Scientist: The target is a DnaA N-terminal domain-containing protein from Actinomycetota.

Target sequence: MELQEIRNRWNEVLDAVLEVDRVSWLSFFDARLAEFDGTVLTLDFSDARKLSSSHEFSQVRINQHQILTQAIYKVFNIEVRIAEQ

Starting nanobody, numbered sequentially: EVQLVESGGGLVRAGGSLRLSCAASLRISISDIYLVGWFRQDPGKEREFVAAIFWSSGSTSYPDSVKGRFTISKDNARNAVYLQMNNLKPEDTAVYYCAVRLNGASPGDRSVYWGQGTQVTVSS

A model of the two together, with the target as the first chain:
């Protein structure tokens, strides 16, 4: 799975997140997909102007990442971990 | 590149109304738009979500702080988005930004574009 394939259908992932949790959807809707090494998908929030939480290790943020990875699995049938930069 | 321009801001008394507009400096194909949103920010505070409209479905979303007072709408013929703000309160004072998220993405390119903002000031 190439990064560009994930980018091309990313709004399908965002739609899946929205069906579960609108707050999580807001947290990710303006992230850029910066890098994918086959296991870790790296999101870039530099364009977001601080719309997302900076609490990467909070329980809330952990739950948001789980929602996102489940949405990715639903669309692409791959298991990924999320990193933020 | 796409540039968004907000208009319609200004000074208004509490209880009053304003209508904000968001227009692109370059034409965006209607089929390229996933959603349009409005956000606001006071100096020293986090940027706050205010309203969104999903382009294809026409579905809208609002936080509780503005629900019932603010309405987002679109005009496909004019390729424009509006935010009607009624019963304004001093706490609605902020710079208001529109943003668009597009369908699909080019490699490495951003899918979200932000406007420069328009000031809304609500006096008591």
């Amino acid at each position: 799975m190439e990064l560009q394939e994930i980018r091309n259908r990313w709004n399908e992932v965002l739609d899946a997140v929205l069906e579960v949790d609108r707050v999580s959807w807001l947290s990710f809707f303006d992230a850029r997909l910066a890098e994918f090494d086959g296991t870790v998908l790296t999101l870039d929030f530099s364009d977001a102007r601080k719309l997302s939480s900076s609490h990467e290790f909070s329980q809330v943020r952990i739950n948001q990442h789980q929602i996102l990875t489940q949405a990715i699995y639903k669309v692409f049938n791959i298991e990924v971990r999320i990193a933020e930069q | 590149e796409v540039q968004l321009v907000e208009s319609g801001g200004g000074l208004v008394r509490a209880g009053g109304s304003l209508r904000l507009s968001c227009a692109a400096s370059l034409r965006i194909s209607i089929s390229d738009i996933y959603l349009v949103g409005w956000f606001r920010q006071d100096p020293g505070k986090e940027r706050e979500f205010v309203a969104a409209i999903f382009w294809s479905s026409g579905s809208t979303s609002y936080p509780d702080s503005v629900k019932g007072r603010f309405t987002i709408s679109k005009d496909n013929a004019r390729n424009a988005v509006y935010l009607q703000m009624n019963n304004l309160k001093p706490e609605d004072t902020a710079v208001y930004y529109c943003a668009v998220r597009l369908n699909g993405a080019s490699p490495g390119d951003r899918s979200v574009y932000w406007g420069q903002g328009t000031q809304v000031t609500v006096s008591s």

All structures and binding effects here come from prediction, not laboratory measurement.

Scientist: The first mutant is P107A+R110Y, in CDR3. Pro107 rests on the target's Gln4, while Arg110 lies against its Arg32 and forms a salt bridge with its Asp47. Is affinity expected to increase?

Colleague: No real change is expected, so the starting design remains the reference. Ala107 has no stable contact, Tyr110 only grazes its partners, and the binder's Ala105 loses a backbone hydrogen bond to Gln4. These contacts seem dispensable.

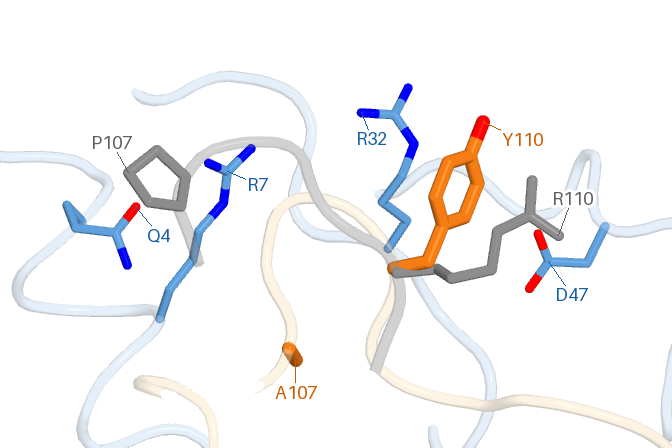
P107A+R110Y near target Gln4, Arg7, Arg32 and Asp47, with old side chains gray, new ones orange and target residues blue. In every panel, a dashed line is a polar contact in that particular model; the description keeps to bonds found in a majority of the models.

Scientist: In F54I+R110K, CDR2's Phe54 touches the target's Leu18, and Arg110 pairs with its Asp47. Is this an improvement or a liability?

Colleague: A predicted liability, so it is dropped. No reliable binding arrangement emerges. Since position 110 has just tolerated tyrosine, I suspect the lost ring at 54, though neither replacement is isolated.

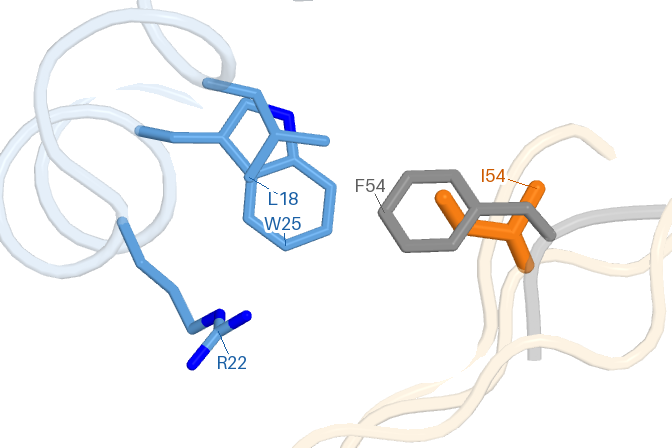
F54I beside target Leu18, Arg22 and Trp25.

Scientist: CDR1's Tyr34 lies against the target's Asn11 and Asp15, hydrogen bonding to the latter. Does Y34F loosen the binder's hold?

Colleague: The predicted hold is about the same, and the reference stays. The binder shifts, however: Phe34 meets the target's Trp25, framework Glu46 reaches its Ser58 and Arg61, and contacts with its Asn11, Leu14 and Leu18 are lost. The hydroxyl may help fix the original orientation.

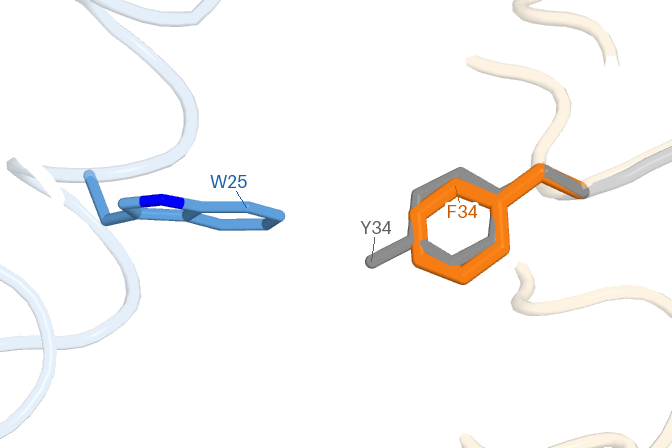
Y34F and target Trp25, with the old binder laid onto the new pose.

Scientist: Asp32 in CDR1 has no lasting target contact. Should D32S raise affinity?

Colleague: No appreciable change is expected, and the reference stands. Ser32 makes no stable contact either, which probably explains the indifference. CDR3 lets go of the target's Gln4, again at no evident cost.

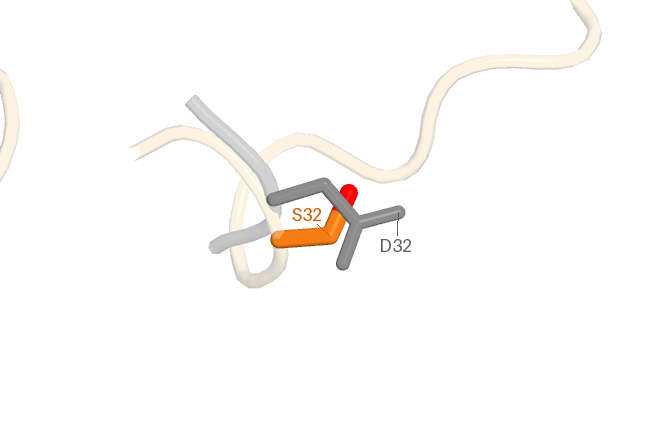
D32S, with no target residue close enough to draw.

Scientist: Next is L35D+R101F+A105L+P107L. CDR1's Leu35 sits on the target's Trp25 and Phe29. CDR3's Arg101 touches target Leu14 and Phe29, and hydrogen bonds to Asn11 and the Phe29 backbone. Ala105 and Pro107 meet target Gln4. Help or harm?

Colleague: Large predicted harm, so it is discarded. The binder finds no convincing placement. Aspartate would put a charge against aromatic rings, and phenylalanine cannot supply arginine's hydrogen bonds, but four replacements leave the blame unassigned.

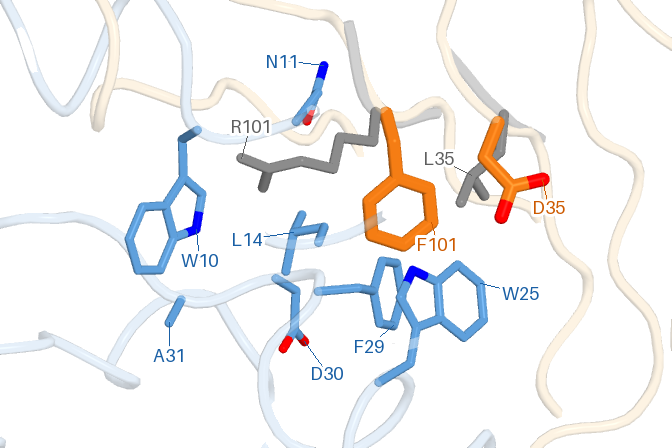
R101F and L35D laid onto the earlier pose, near target Asn11, Leu14, Trp25 and Phe29.

Scientist: R101N alone changes that arginine linking the target's Asn11, Leu14 and Phe29. Is the hold reduced?

Colleague: Yes, the predicted hold falls greatly, and Arg101 stays. No dependable pose remains. Asparagine can hydrogen bond, but is probably too short to span both the helix carrying Asn11 and the loop carrying Phe29.

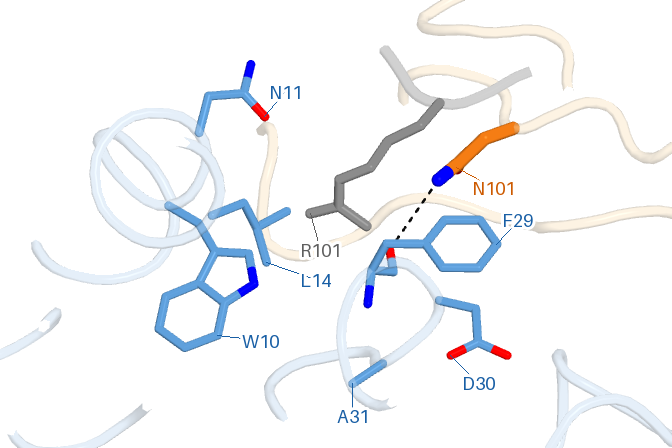
R101N among target Trp10, Asn11, Leu14 and Phe29.

Scientist: Consider D32S+F54Y+S61N+R110Y. Asp32 has no steady partner, Phe54 touches target Leu18, CDR2's Ser61 hydrogen bonds to target Arg22, and Arg110 meets target Arg32 and Asp47. Is higher affinity expected?

Colleague: Yes, an increase is expected, and this becomes the reference. Tyr54 hydrogen bonds to Asp15 on the target, Asn61 keeps the Arg22 bond, Tyr110 lies against Arg32, and Ser32 remains free. Framework Arg47 gains a salt bridge to target Asp30, while Leu35 leaves target Trp25. D32S and R110Y appeared in neutral mutants, which points toward CDR2 without singling out a replacement.

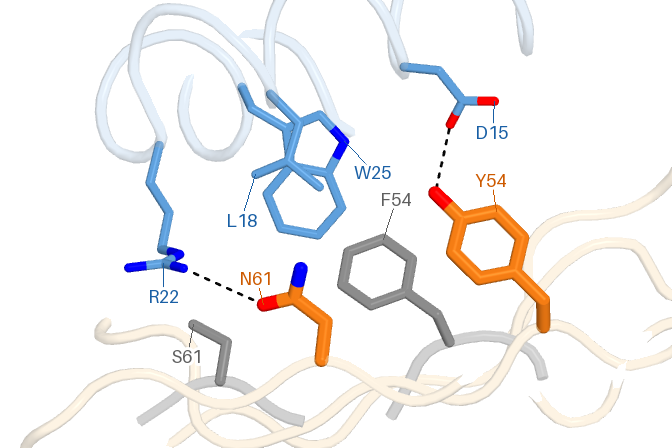
F54Y and S61N near target Asp15, Leu18, Arg22 and Trp25.

Scientist: Tyr34 now touches the target's Asn11 and bonds to its Asp15. Does Y34N improve binding, or is it a liability?

Colleague: It is a severe predicted liability, and Tyr34 stays. The complex has no trustworthy pose. Phenylalanine was tolerated, albeit with a shift, so the ring's bulk probably matters more than polarity alone.

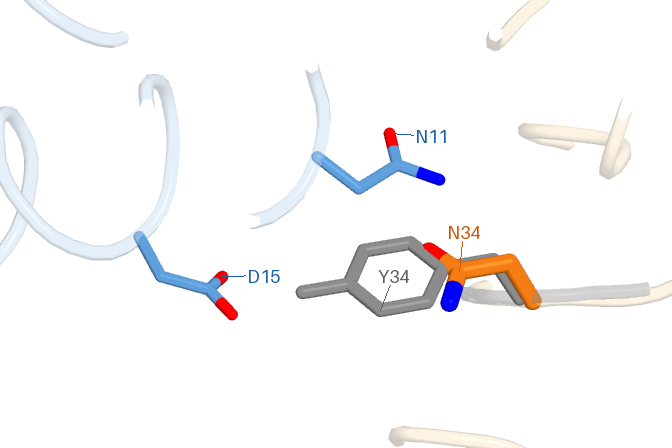
Y34N laid onto the earlier pose, beside target Asn11 and Asp15.

Scientist: For L35W+P107Q, Leu35 currently rests on target Phe29, and Pro107 has no stable contact. Does the hold weaken?

Colleague: No, the predicted hold is firmer, and both replacements enter the reference. Trp35 covers the target's Trp25 and Phe29, while Gln107 merely brushes its Gln4. Arg47 gains packing on Phe29, and Arg101 trades packing there for packing on Asn11. The broad indole plausibly fills this aromatic patch better, though it isn't tested separately.

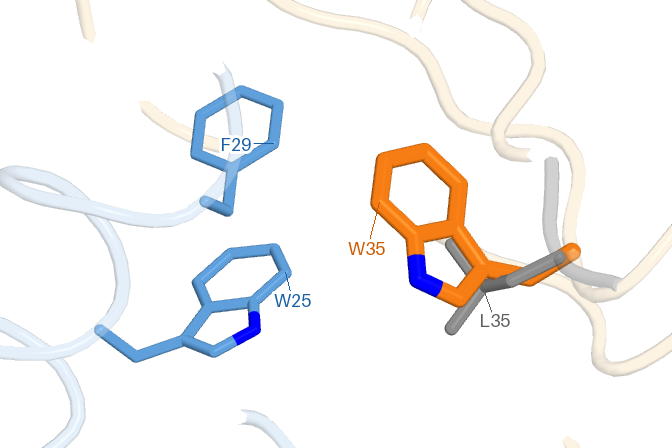
L35W against target Trp25 and Phe29.

Scientist: Tyr54 hydrogen bonds to the target's Asp15. Is Y54W expected to increase affinity?

Colleague: Yes, a gain is expected, making this the reference. Trp54 keeps that bond and adds contact with the target's Leu18 and Trp25. Its indole offers both an NH donor and a wide nonpolar face, which seems to suit this mixed surface. Elsewhere, binder Phe49 gains target Leu26 and binder Ser111 gains target Asp30, while framework Phe39 and Arg47 lose some contacts.

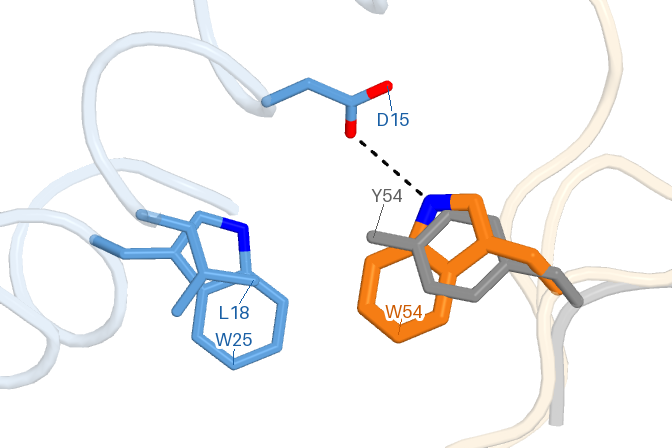
Y54W beside target Asp15, Leu18 and Trp25.

Scientist: R101S+L102V+D109F+V112A lies within CDR3. Arg101 links target Asn11, Leu14 and Phe29. The backbones of Leu102 and Asp109 bond to target Asn11 and Arg32 respectively, and Val112 touches target Phe29 and Asp30. Benefit or liability?

Colleague: A major predicted liability, so the reference stays. Ser101 and Val102 still bond to Asn11, and Ala112 keeps its partners, but Arg101's links to Leu14 and Phe29 vanish. Phe109 leans on Arg32 without the backbone bond, and Ser111 leaves target Asp30. Shortening position 101 is a likely contributor, given R101N.

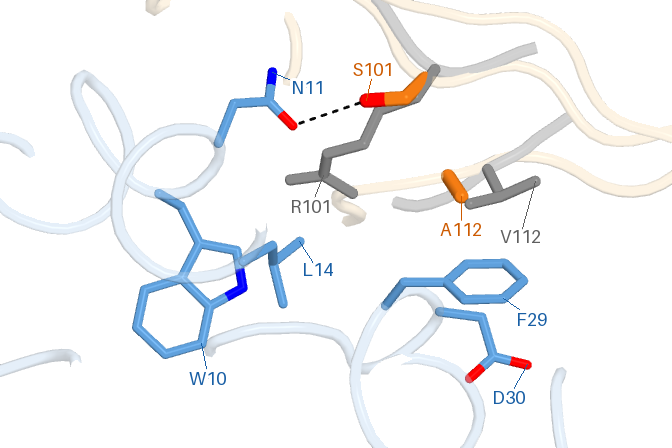
R101S and V112A near target Asn11, Leu14, Phe29 and Asp30.

Scientist: Take Y34Q+G104D+D109S+Y110N. Tyr34 engages target Asn11 and Asp15, and Asp109's backbone bonds to target Arg32. Gly104 skims the target's Arg7, Asn8 and Asn11, and Tyr110 its Arg32 and Asp47. Does the hold suffer?

Colleague: Yes, heavily in the prediction, and nothing is kept. No credible docking emerges. Removing the ring at 34 echoes Y34N, although the CDR3 replacements could also contribute.

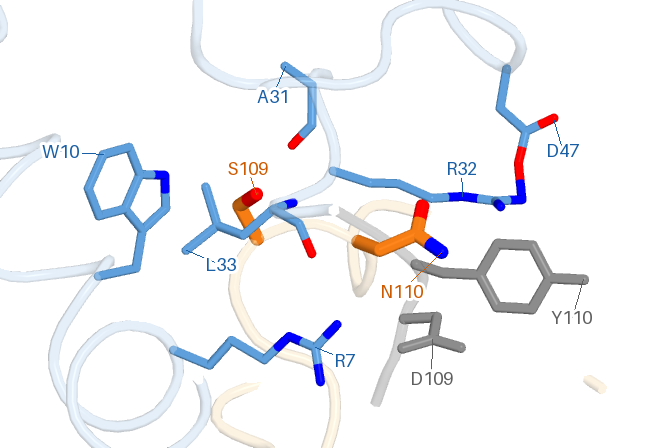
D109S and Y110N laid onto the earlier pose, near target Arg7, Arg32 and Asp47.

Scientist: Trp35 covers the target's Trp25 and Phe29. Would W35F be expected to raise affinity?

Colleague: No, a large decrease is expected, so Trp35 stays. Phe35 touches both residues, but the binder's Phe49 loses Trp25 and its Trp54 loses the bond to target Asp15. The larger ring may support its neighbours in this design. Leucine served in earlier ones, so size alone doesn't explain so steep a fall.

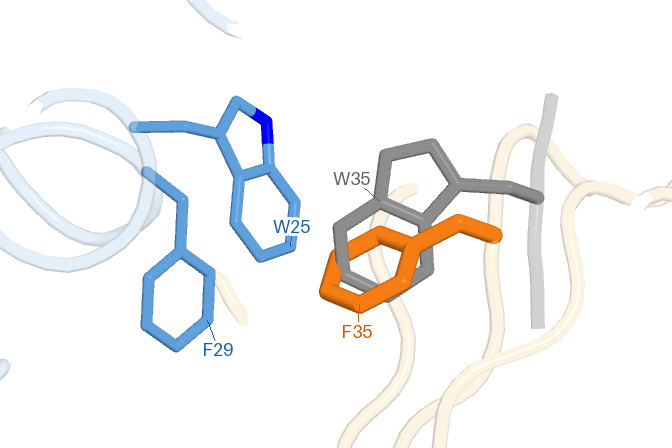
W35F against target Trp25 and Phe29.

Scientist: In N61S+N103L, Asn61 bonds to the target's Arg22, and CDR3's Asn103 hardly reaches its Asn11. Does this help or hurt?

Colleague: It is predicted to hurt badly and is set aside. Yet Ser61 keeps the bond, Leu103 remains marginal, and framework Tyr97 gains contact with target Leu51. The contacts don't account for this result.

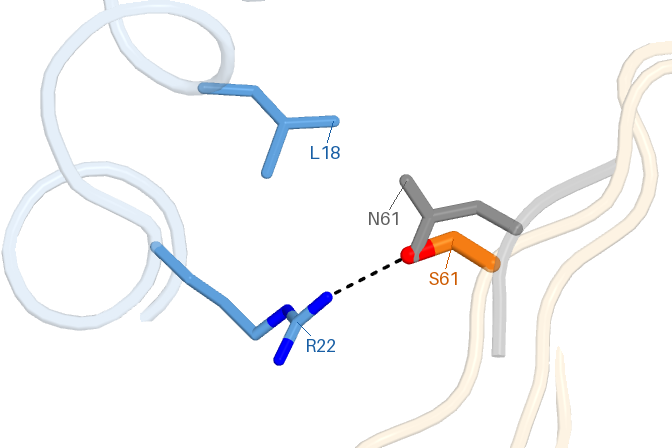
N61S near target Leu18 and Arg22.

Scientist: Y34N+W54R changes both residues bonded to the target's Asp15. Tyr34 also touches its Asn11, and Trp54 its Leu18 and Trp25. Is the grip reduced?

Colleague: Yes, the predicted grip is far weaker, and the reference is unchanged. There is no reliable pose. Arginine could in principle pair with Asp15, but it brings no rescue. Y34N was very damaging alone, so W54R's own effect is unknown.

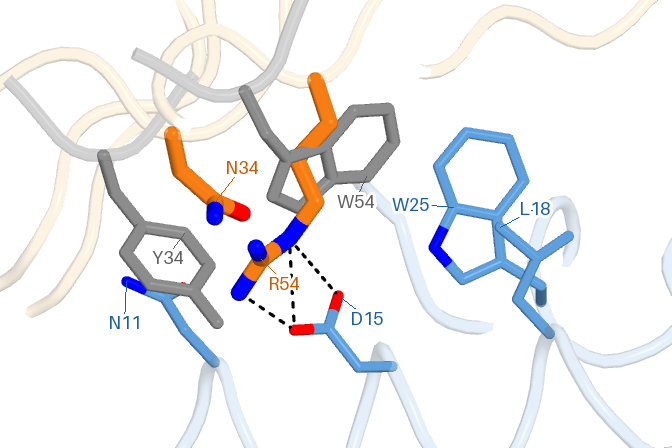
Y34N+W54R near target Asn11, Asp15, Leu18 and Trp25.

Scientist: Now R101I+L102F+Y110L+S111T. Arg101 spans target Asn11, Leu14 and Phe29, Leu102's backbone bonds to Asn11, and Tyr110 grazes target Arg32 and Asp47. Ser111 touches target Asp30 and bonds to the backbone of its Ala31. Is an affinity gain expected?

Colleague: No, a steep drop is expected, and the mutant is dropped. The binder has no convincing position. Isoleucine lacks arginine's reach and hydrogen bond donors, a plausible cause, though the other replacements may share it.

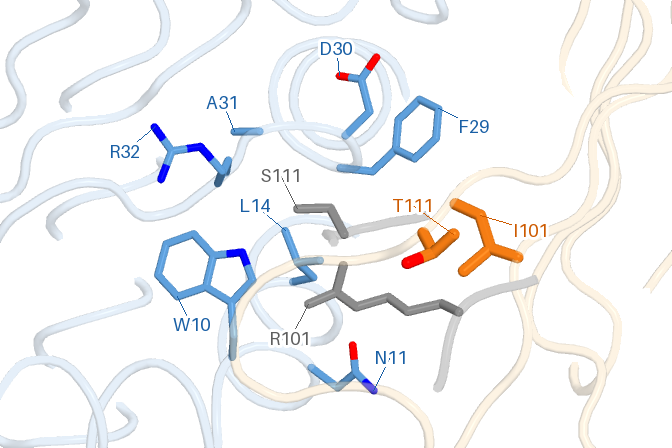
R101I and S111T near target Asn11, Leu14, Phe29, Asp30 and Ala31.

Scientist: In N61G+R101N+L102R+V112I, Asn61 bonds to target Arg22, Arg101 links target Asn11, Leu14 and Phe29, Leu102's backbone bonds to Asn11, and Val112 meets target Phe29 and Asp30. Improvement or liability?

Colleague: A large predicted liability, so the reference stands. Gly61 loses Arg22, and Asn101 retains only the Asn11 bond. Arg102 and Ile112 preserve the old contacts, while Trp54's bond to target Asp15 and Ser111's packing on Asp30 disappear. An arginine one position along apparently cannot stand in for Arg101.

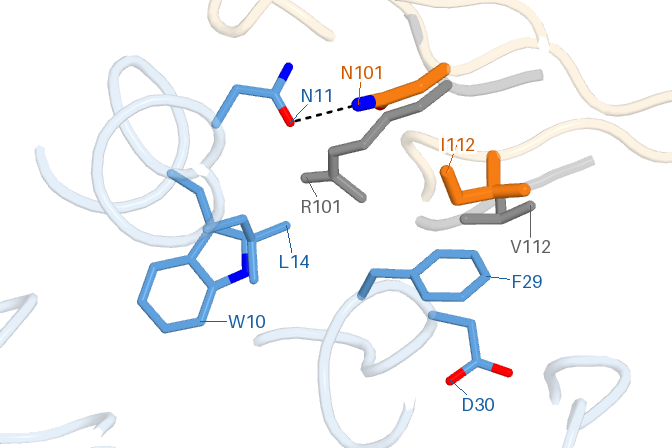
R101N and V112I near target Asn11, Leu14, Phe29 and Asp30.

Scientist: Which design is best overall?

Colleague: The reference established by Y54W, which carries D32S+L35W+F54W+S61N+P107Q+R110Y relative to the start. It is predicted to bind far better than the starting design, with moderate confidence in its interface.

Final sequence: EVQLVESGGGLVRAGGSLRLSCAASLRISISSIYWVGWFRQDPGKEREFVAAIWWSSGSTNYPDSVKGRFTISKDNARNAVYLQMNNLKPEDTAVYYCAVRLNGASQGDYSVYWGQGTQVTVSS

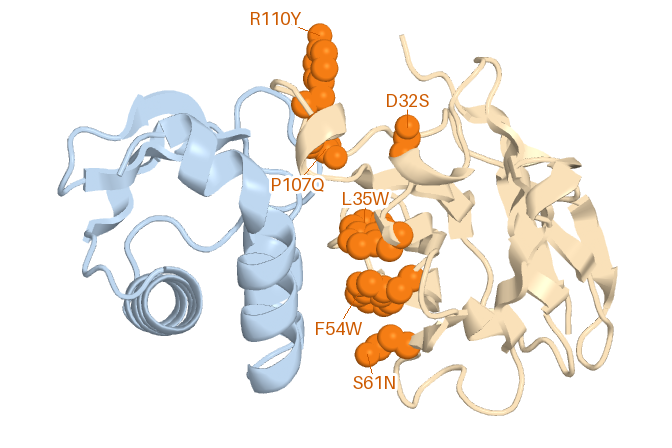
The whole final complex, with the target pale blue, the binder pale orange and side chains differing from the start as orange spheres.

Scientist: What does this target want from a binder?

Colleague: The predictions favor large aromatics over its helical face: tryptophan at binder position 35 against target Trp25 and Phe29, and Tyr34 and Trp54 both donating hydrogen bonds to target Asp15, with Trp54 also covering Leu18. They favor arginine at 101, long enough to link target Asn11, Leu14 and the Phe29 backbone.

Around that core, the favored design uses a small polar residue, Asn61, to bond to target Arg22. CDR3 bonds to the target's Asn11, Ala31 and Arg32, largely through backbone atoms, while Val112 and framework Phe39, Phe49 and Trp114 provide nonpolar cover around its Trp25 and Phe29.

Binder positions 32, 107 and 110 look more forgiving, and contacts with target Gln4 and Asp47 seem optional. The predictions argue against replacing Arg101, putting a smaller polar side chain at 34, or shrinking Trp35 to phenylalanine.